# Mutating a minibinder against a WXG100 family protein

The target is a WXG100 family type VII secretion target from Plantibacter, possibly one domain of it: MANINVNYSEIKQAAVNLTTGKGEVETTLNRLQTLINNLVSSGFQTDTASGTFNETYTAFTQSATVTIQHLDKLSGYLNNAVTTLEQTDAALAAGAGQ

The starting design is a 79-residue minibinder: MKSAFKQAGLAAKSAQKLYELGVELAKGDDEAMAAVQELRDITQTIINKFADVVNRLKSLAKRINARRISLGLEPMSPN

Predicted complex (target, then binder):
């Protein structure tokens, strides 16, 4: 037995951790927005003539949002692949059925 | 997988630039500078979580593909 074995319990936990991690990122993005709003209310000039700070903030949130979307897509893809392998391994472990 | 890594990299570059611009805007204002440091911490937390997730997905995909090949299946090619 020289093949790499896949621990399906570990993979299922990784999928749960991805969902939890996505939620934590979304909550953290909301916290960031609140911080920016509080700064603007206190007179921090994020909309200066250059507009560079606001442009950079928009770029960050856009890249972060697209990253989350890609991670969701990859997570779904991997979950489907794990389910197929888990069913295949279960069938092999049970042998030729009864 | 490559697309998520690229977008996370763009987010990291934007986070660094945002911090630098924030420091310039907050010069001479201790309260604003403290808020800019919190902004750096928040964006760094997000970036670190992206890097961790991407690396875990890459490792997982490699393990799944090794098992698929051993069963005579085609490897997955997530983009």

The site runs along the target's helices. Binder helix 1 lies against target F53, T56, F60 and T67. Binder helix 2 follows a largely hydrophobic strip that includes target L18, L32, L71 and L78, with salt bridges to target E10, E24 and D89.

All structures and outcomes here are computed from predicted models of the interface, not measured. Each mutant is compared with the reference, the best design so far, which is initially the starting design. Mutations always refer to the binder.

## V53K

What happens when lysine replaces this helix 2 valine?

Result: The mutant is predicted to bind better and becomes the reference. Binder K53 keeps valine's contacts with target L18 and L71 and adds a hydrogen bond to the backbone of target L18. Its long stem can pack while its tip bonds, which may explain the gain.

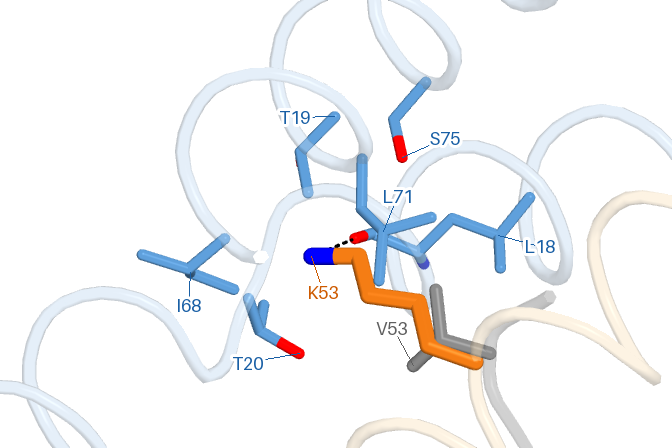
V53K near target L18 and L71, with the old side chain gray, the new one orange and target residues blue. Dashes in these pictures mark polar contacts in a single prediction; the text follows the consensus of the predictions, so the two can differ.

## A8L

How does leucine fare in place of this helix 1 alanine?

Result: The modelled interaction gets weaker, so alanine stays. The backbone hydrogen bond from binder A8 to target T67 disappears, and leucine only grazes that threonine. The helices probably approach too closely here for a large side chain.

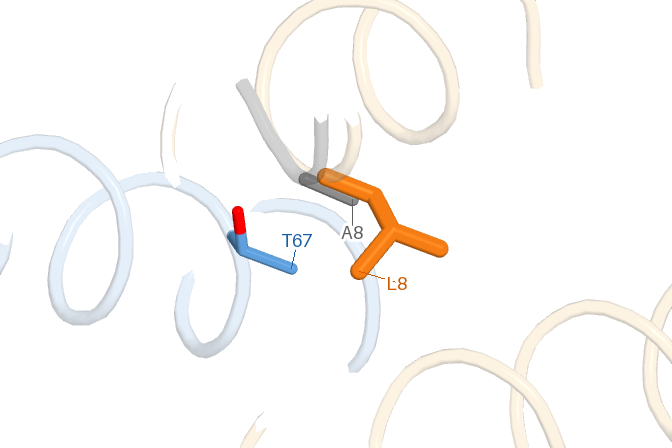
A8L beside target T67.

## Q7K

Does exchanging glutamine for a charged lysine matter?

Result: The mutation is predicted to be neutral and is not kept. Lysine retains target V66 and T67 and also reaches H70. Losses elsewhere, including the hydrogen bond of binder K53, may offset that contact.

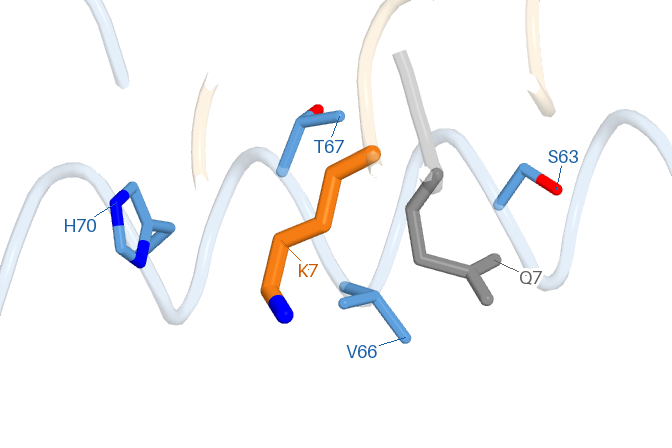
Q7K with target V66, T67 and H70.

## A11V and L57F

What follows from enlarging one side chain on each helix?

Result: Predicted binding is about the same, and the reference stands. Binder V11 touches target F60 and S63, as alanine does. Binder F57 keeps target L74 and L78 but trades L18 and L71 for Y77. The packing seems rearranged without being improved.

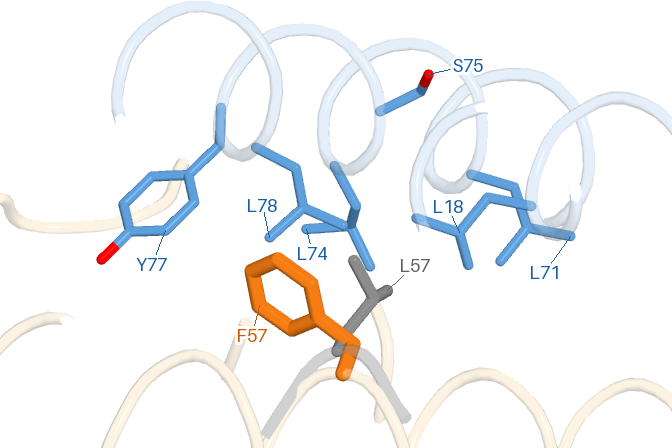
L57F among target L18, L71, L74, Y77 and L78.

## L18Y and L60V

What if one leucine becomes aromatic and another gets shorter?

Result: The pair is predicted to be neutral and is set aside. Binder Y18 adds target F60 to its partners, while binder V60 keeps target L78 but exchanges I11, A15 and L18 for A14. A gain and a loss may cancel, though neither mutation is tested alone.

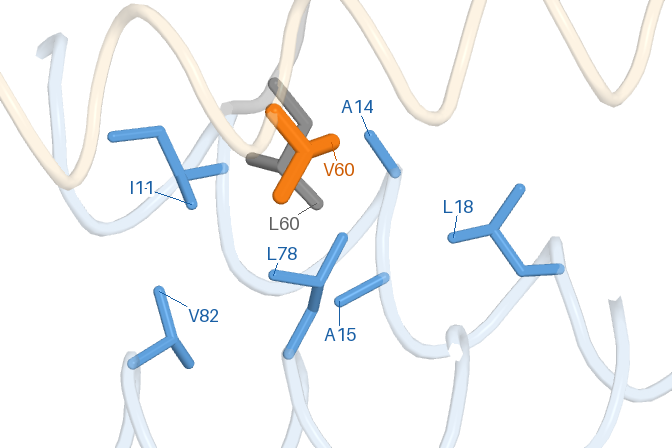
L60V with target I11, A14, A15, L18 and L78.

## L21K and V54I

How do a new charge and a slightly larger branched residue combine?

Result: The modelled interaction holds steady, and neither mutation is kept. Binder K21 rests against target T52 and F53 as leucine does, presumably through its hydrocarbon stem. Binder I54, although larger than valine, makes less contact with target L71.

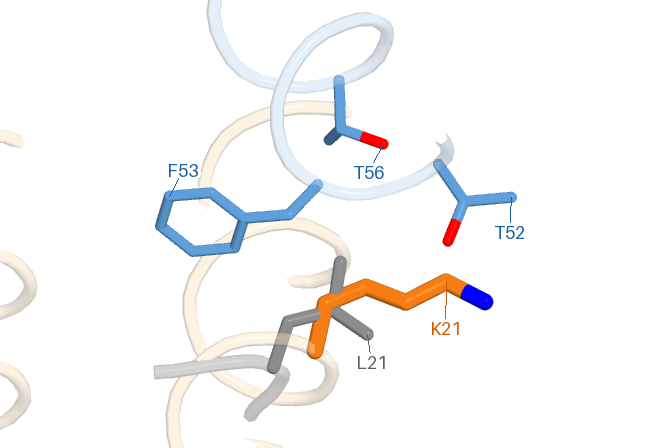
L21K beside target T52, F53 and T56.

## A11L

What does leucine do at binder position 11?

Result: This mutant is predicted to bind worse and is dropped. Leucine adds target A64 to F60 and S63, but binder A8 loses its hydrogen bond to target T67, and binder E38 its salt bridge to target R31. Fitting leucine here may shift the binder.

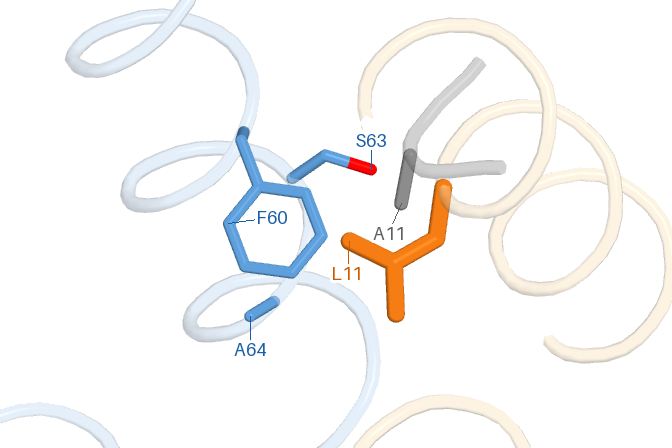
A11L against target F60, S63 and A64.

## I64V and R68V

What is the effect of two valines late in helix 2?

Result: Together they are predicted to be deleterious, so the reference stays. Binder V64 gains target I11 but gives up A81, V82 and L85, while binder V68 still meets target L85. The shorter reach at position 64 is a plausible cause, but is not isolated.

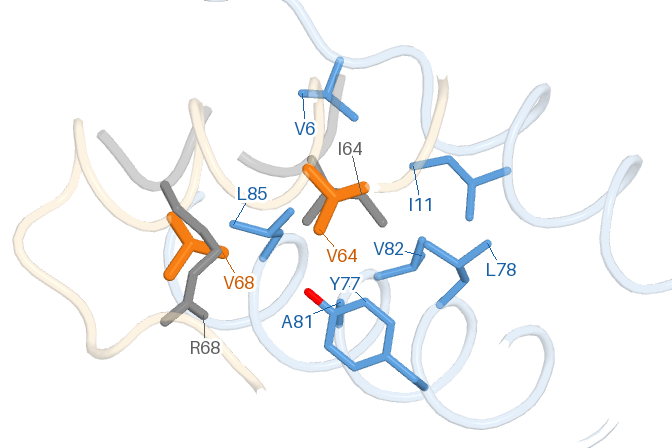
I64V and R68V with target I11, L78, A81, V82 and L85.

## L57V

How does the design respond when this leucine shrinks to valine?

Result: The modelled interaction gets stronger, and L57V joins V53K in the reference. Valine keeps target L18, L74 and L78 and swaps L71 for Y77. Binder F50 picks up target L71, and binder A61 meets target Y77. The smaller residue may let helix 2 settle differently along the strip.

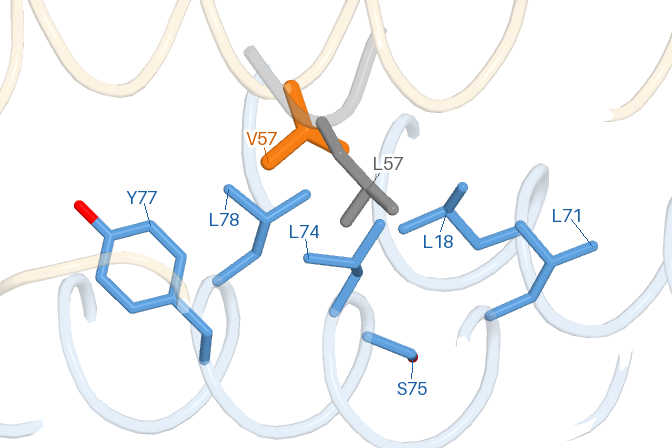
L57V among target L18, L71, L74, Y77 and L78.

## A61M

One turn further along, what does methionine do in place of alanine?

Result: Binding is predicted to worsen, and alanine is retained. Methionine contacts target L78 instead of Y77, and binder V57 loses both of those partners. The long side chain appears to displace its neighbour's packing.

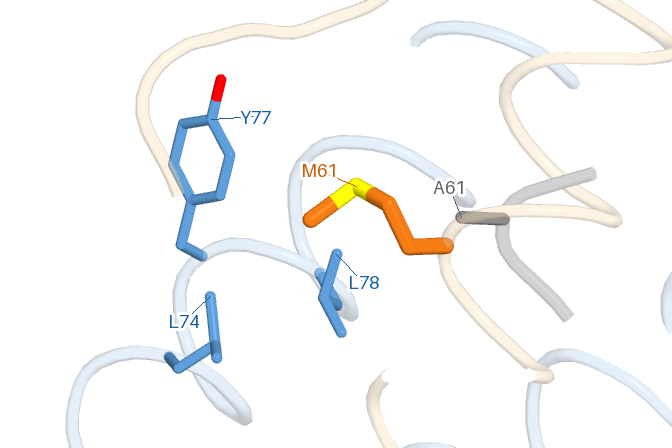
A61M near target L74, Y77 and L78.

## L21I and L60S

What if two leucines give way to isoleucine and serine?

Result: The predicted effect is neutral, leaving the reference unchanged. Binder I21 keeps target T52 and F53. Binder S60, though small and polar, still touches target L78 and adds I11. Neither position seems to require leucine specifically.

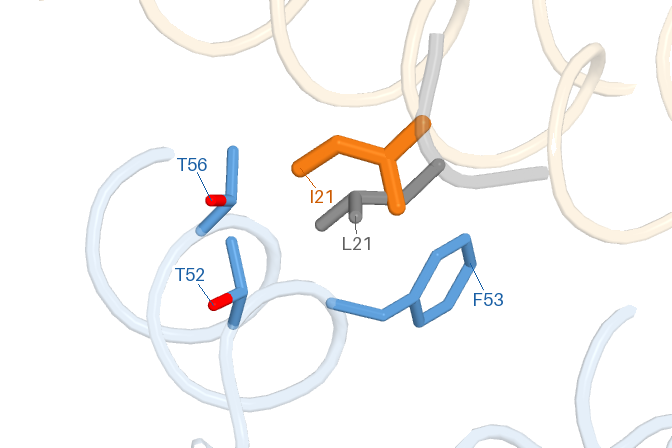
L21I beside target T52, F53 and T56.

## I42L and K53S

How does an isoleucine-to-leucine swap fare alongside a lysine-to-serine swap?

Result: The pair is predicted to be beneficial, and both are carried forward. Binder L42 adds target T28 to R31 and L32, while binder S53 only brushes target L18 and L71. The new packing may help, but the credit cannot be divided. Binder K53 already lacks its hydrogen bond in the outgoing reference, so removing it may cost little.

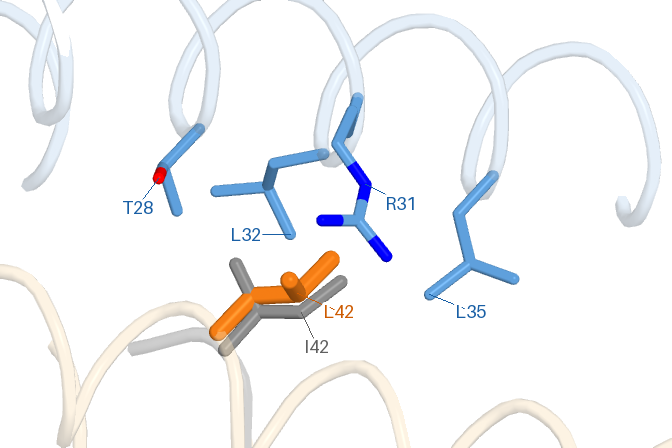
I42L with target T28, R31, L32 and L35.

## V57Y

What happens with tyrosine at binder position 57?

Result: The modelled interaction weakens, so valine remains. Tyrosine keeps target L18, L74 and L78 but loses Y77, and binder F50 parts from target H70 and L71. Since valine also outranks leucine, a compact residue seems to suit this spot best.

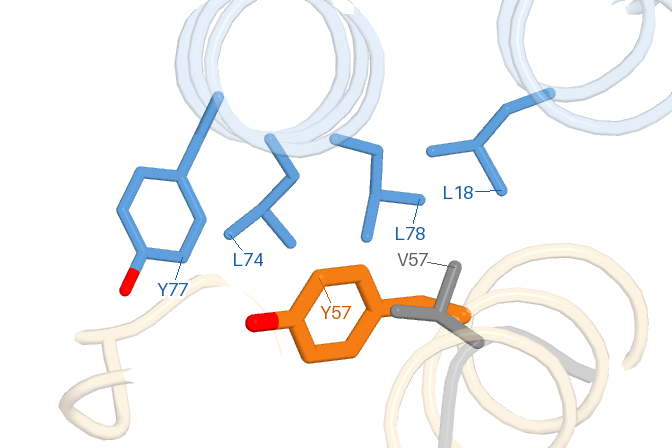
V57Y among target L18, L74, Y77 and L78.

## R68W and P78L

What do tryptophan in helix 2 and leucine in the following loop bring?

Result: The mutant is predicted to bind worse and is not kept. Binder W68 lies against target A81 and T84, where arginine makes little contact, and binder L78 keeps target Y77. Elsewhere, binder Q7 loses a hydrogen bond and binder R56 a salt bridge, but binder S3 gains a hydrogen bond. These mixed changes give no clear explanation.

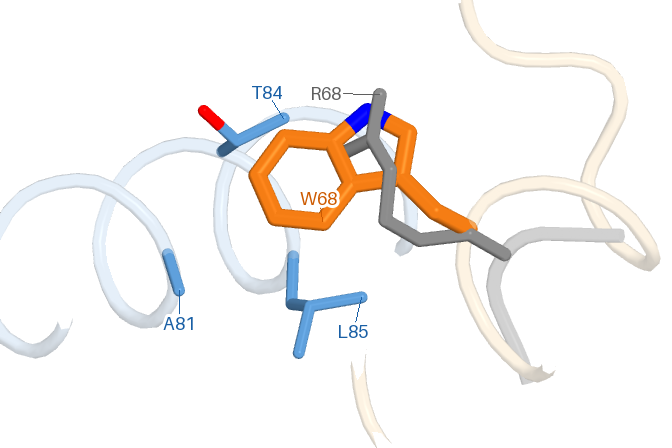
R68W beside target A81, T84 and L85.

## E38S and R63N

Does replacing two charged residues with smaller polar ones matter?

Result: Predicted binding hardly changes, and the reference stands. Binder S38 largely withdraws from target L35, and binder N63 lacks arginine's salt bridge to target E10. Neither contact looks essential, perhaps in the latter case because binder R56 also engages target E10.

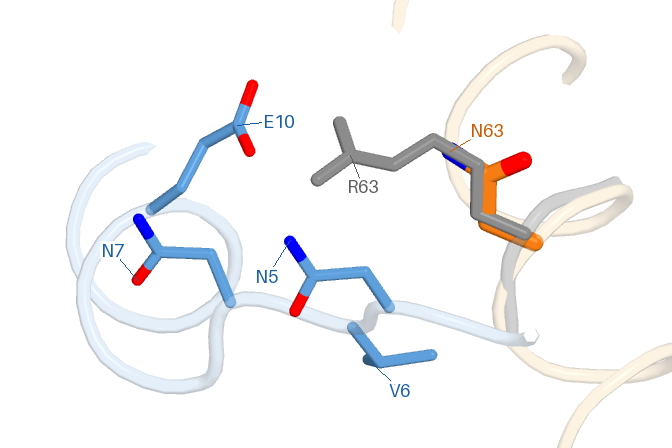
R63N near target V6 and E10.

## A11Q and K17S

What comes of lengthening one helix 1 residue and shortening another?

Result: The combination is predicted to be neutral and is left behind. Binder Q11 forms a hydrogen bond to target T67 as binder A8 loses its own, a possible compensation that leucine cannot offer. Binder S17 retains little of lysine's contact with target T56.

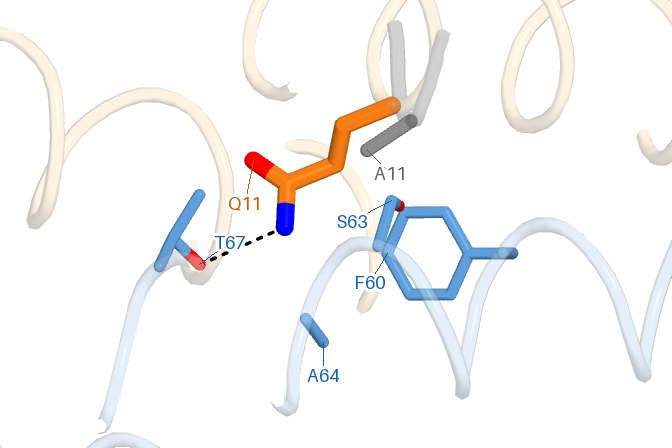
A11Q with target F60, S63, A64 and T67.

## V54L and R63L

How do two new leucines in helix 2 fare?

Result: This mutant is predicted to bind better and becomes the reference. Binder L54 sits against target L71, whereas valine only skims target L74. Binder L63 gives up the salt bridge to target E10 and scarcely reaches target I4 and V6. The contacts point toward position 54, although leucine's helix-forming tendency could help at either site.

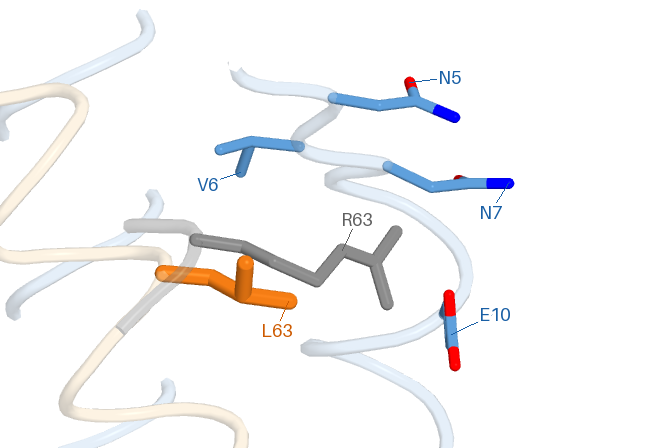
R63L near target V6 and E10.

## M1F and I64Y

What do aromatic rings do at binder positions 1 and 64?

Result: They are predicted to be deleterious together, and neither is kept. Binder F1 touches target L74, as methionine does. Binder Y64 trades target I11 for L85, while binder L54 loses target L71 and binder R56 loses its salt bridge to target E10. The tyrosine may push helix 2 out of position.

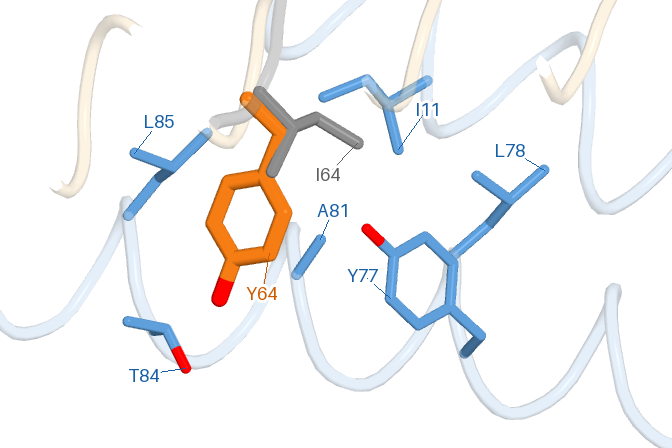
I64Y with target I11, Y77, A81 and L85.

## L39I

Does moving the side chain's branch point matter at binder position 39?

Result: The modelled interaction is about as strong as before, so leucine stays. Isoleucine keeps target L32 and exchanges F53 for L35 and I36, apparently an even trade of hydrophobic contacts.

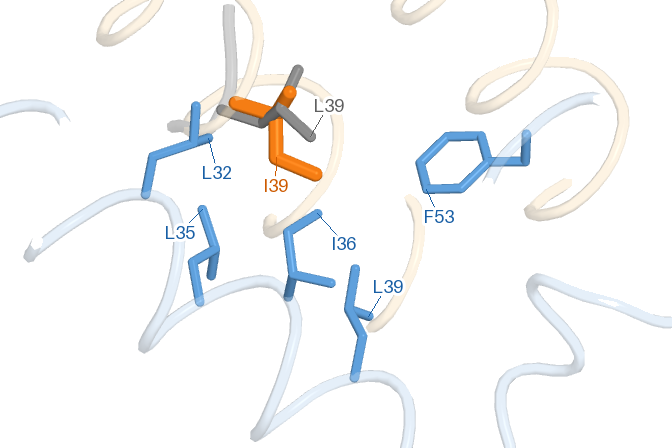
L39I among target L32, L35, I36 and F53.

## The best design

The best design in the series carries I42L, V53S, V54L, L57V and R63L, and is predicted to bind far better than the start.

Its sequence is: MKSAFKQAGLAAKSAQKLYELGVELAKGDDEAMAAVQELRDLTQTIINKFADSLNRVKSLAKLINARRISLGLEPMSPN

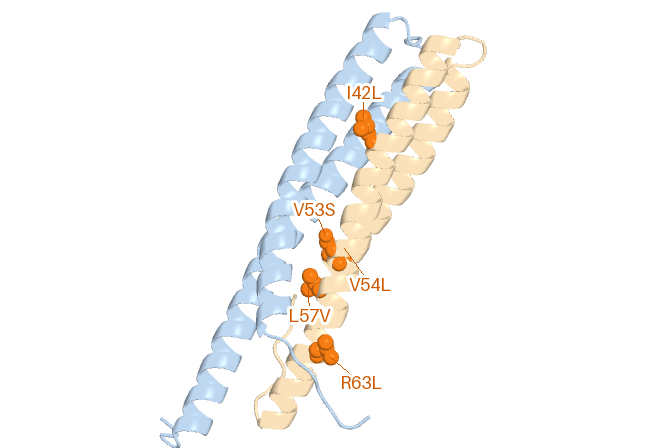
The final complex, with the target pale blue, the binder pale orange and side chains that differ from the start as orange spheres.

## What this target wants from a binder

The predictions favor two helices with a closely fitted hydrophobic face. On helix 1, small binder residues A8, A11, S14 and A15 lie against the target's F60 to T67 stretch, while binder L18, L21 and L25 surround target F53. On helix 2, binder L42, I46 and F50 cover target V25, T28, L32 and I68. Binder K49, R56 and R67 pair with target E24, E10 and D89, respectively. Many of these positions are never mutated, so their roles rest on modelled contacts alone.

Side-chain size appears to matter most along target L71 to A81. The predictions favor valine at binder position 57 and alanine at 61. On the evidence of paired mutations, they also favor isoleucine at 64, leucines at 54 and 63, and leucine at 42 with serine at 53. Binder positions 7, 21, 39 and 60 tolerate the substitutions tried.

The predictions argue against added bulk where the helices already meet: leucine at binder position 8 or 11, tyrosine at 57 or methionine at 61. A new contact is best judged together with what it costs the rest of the interface.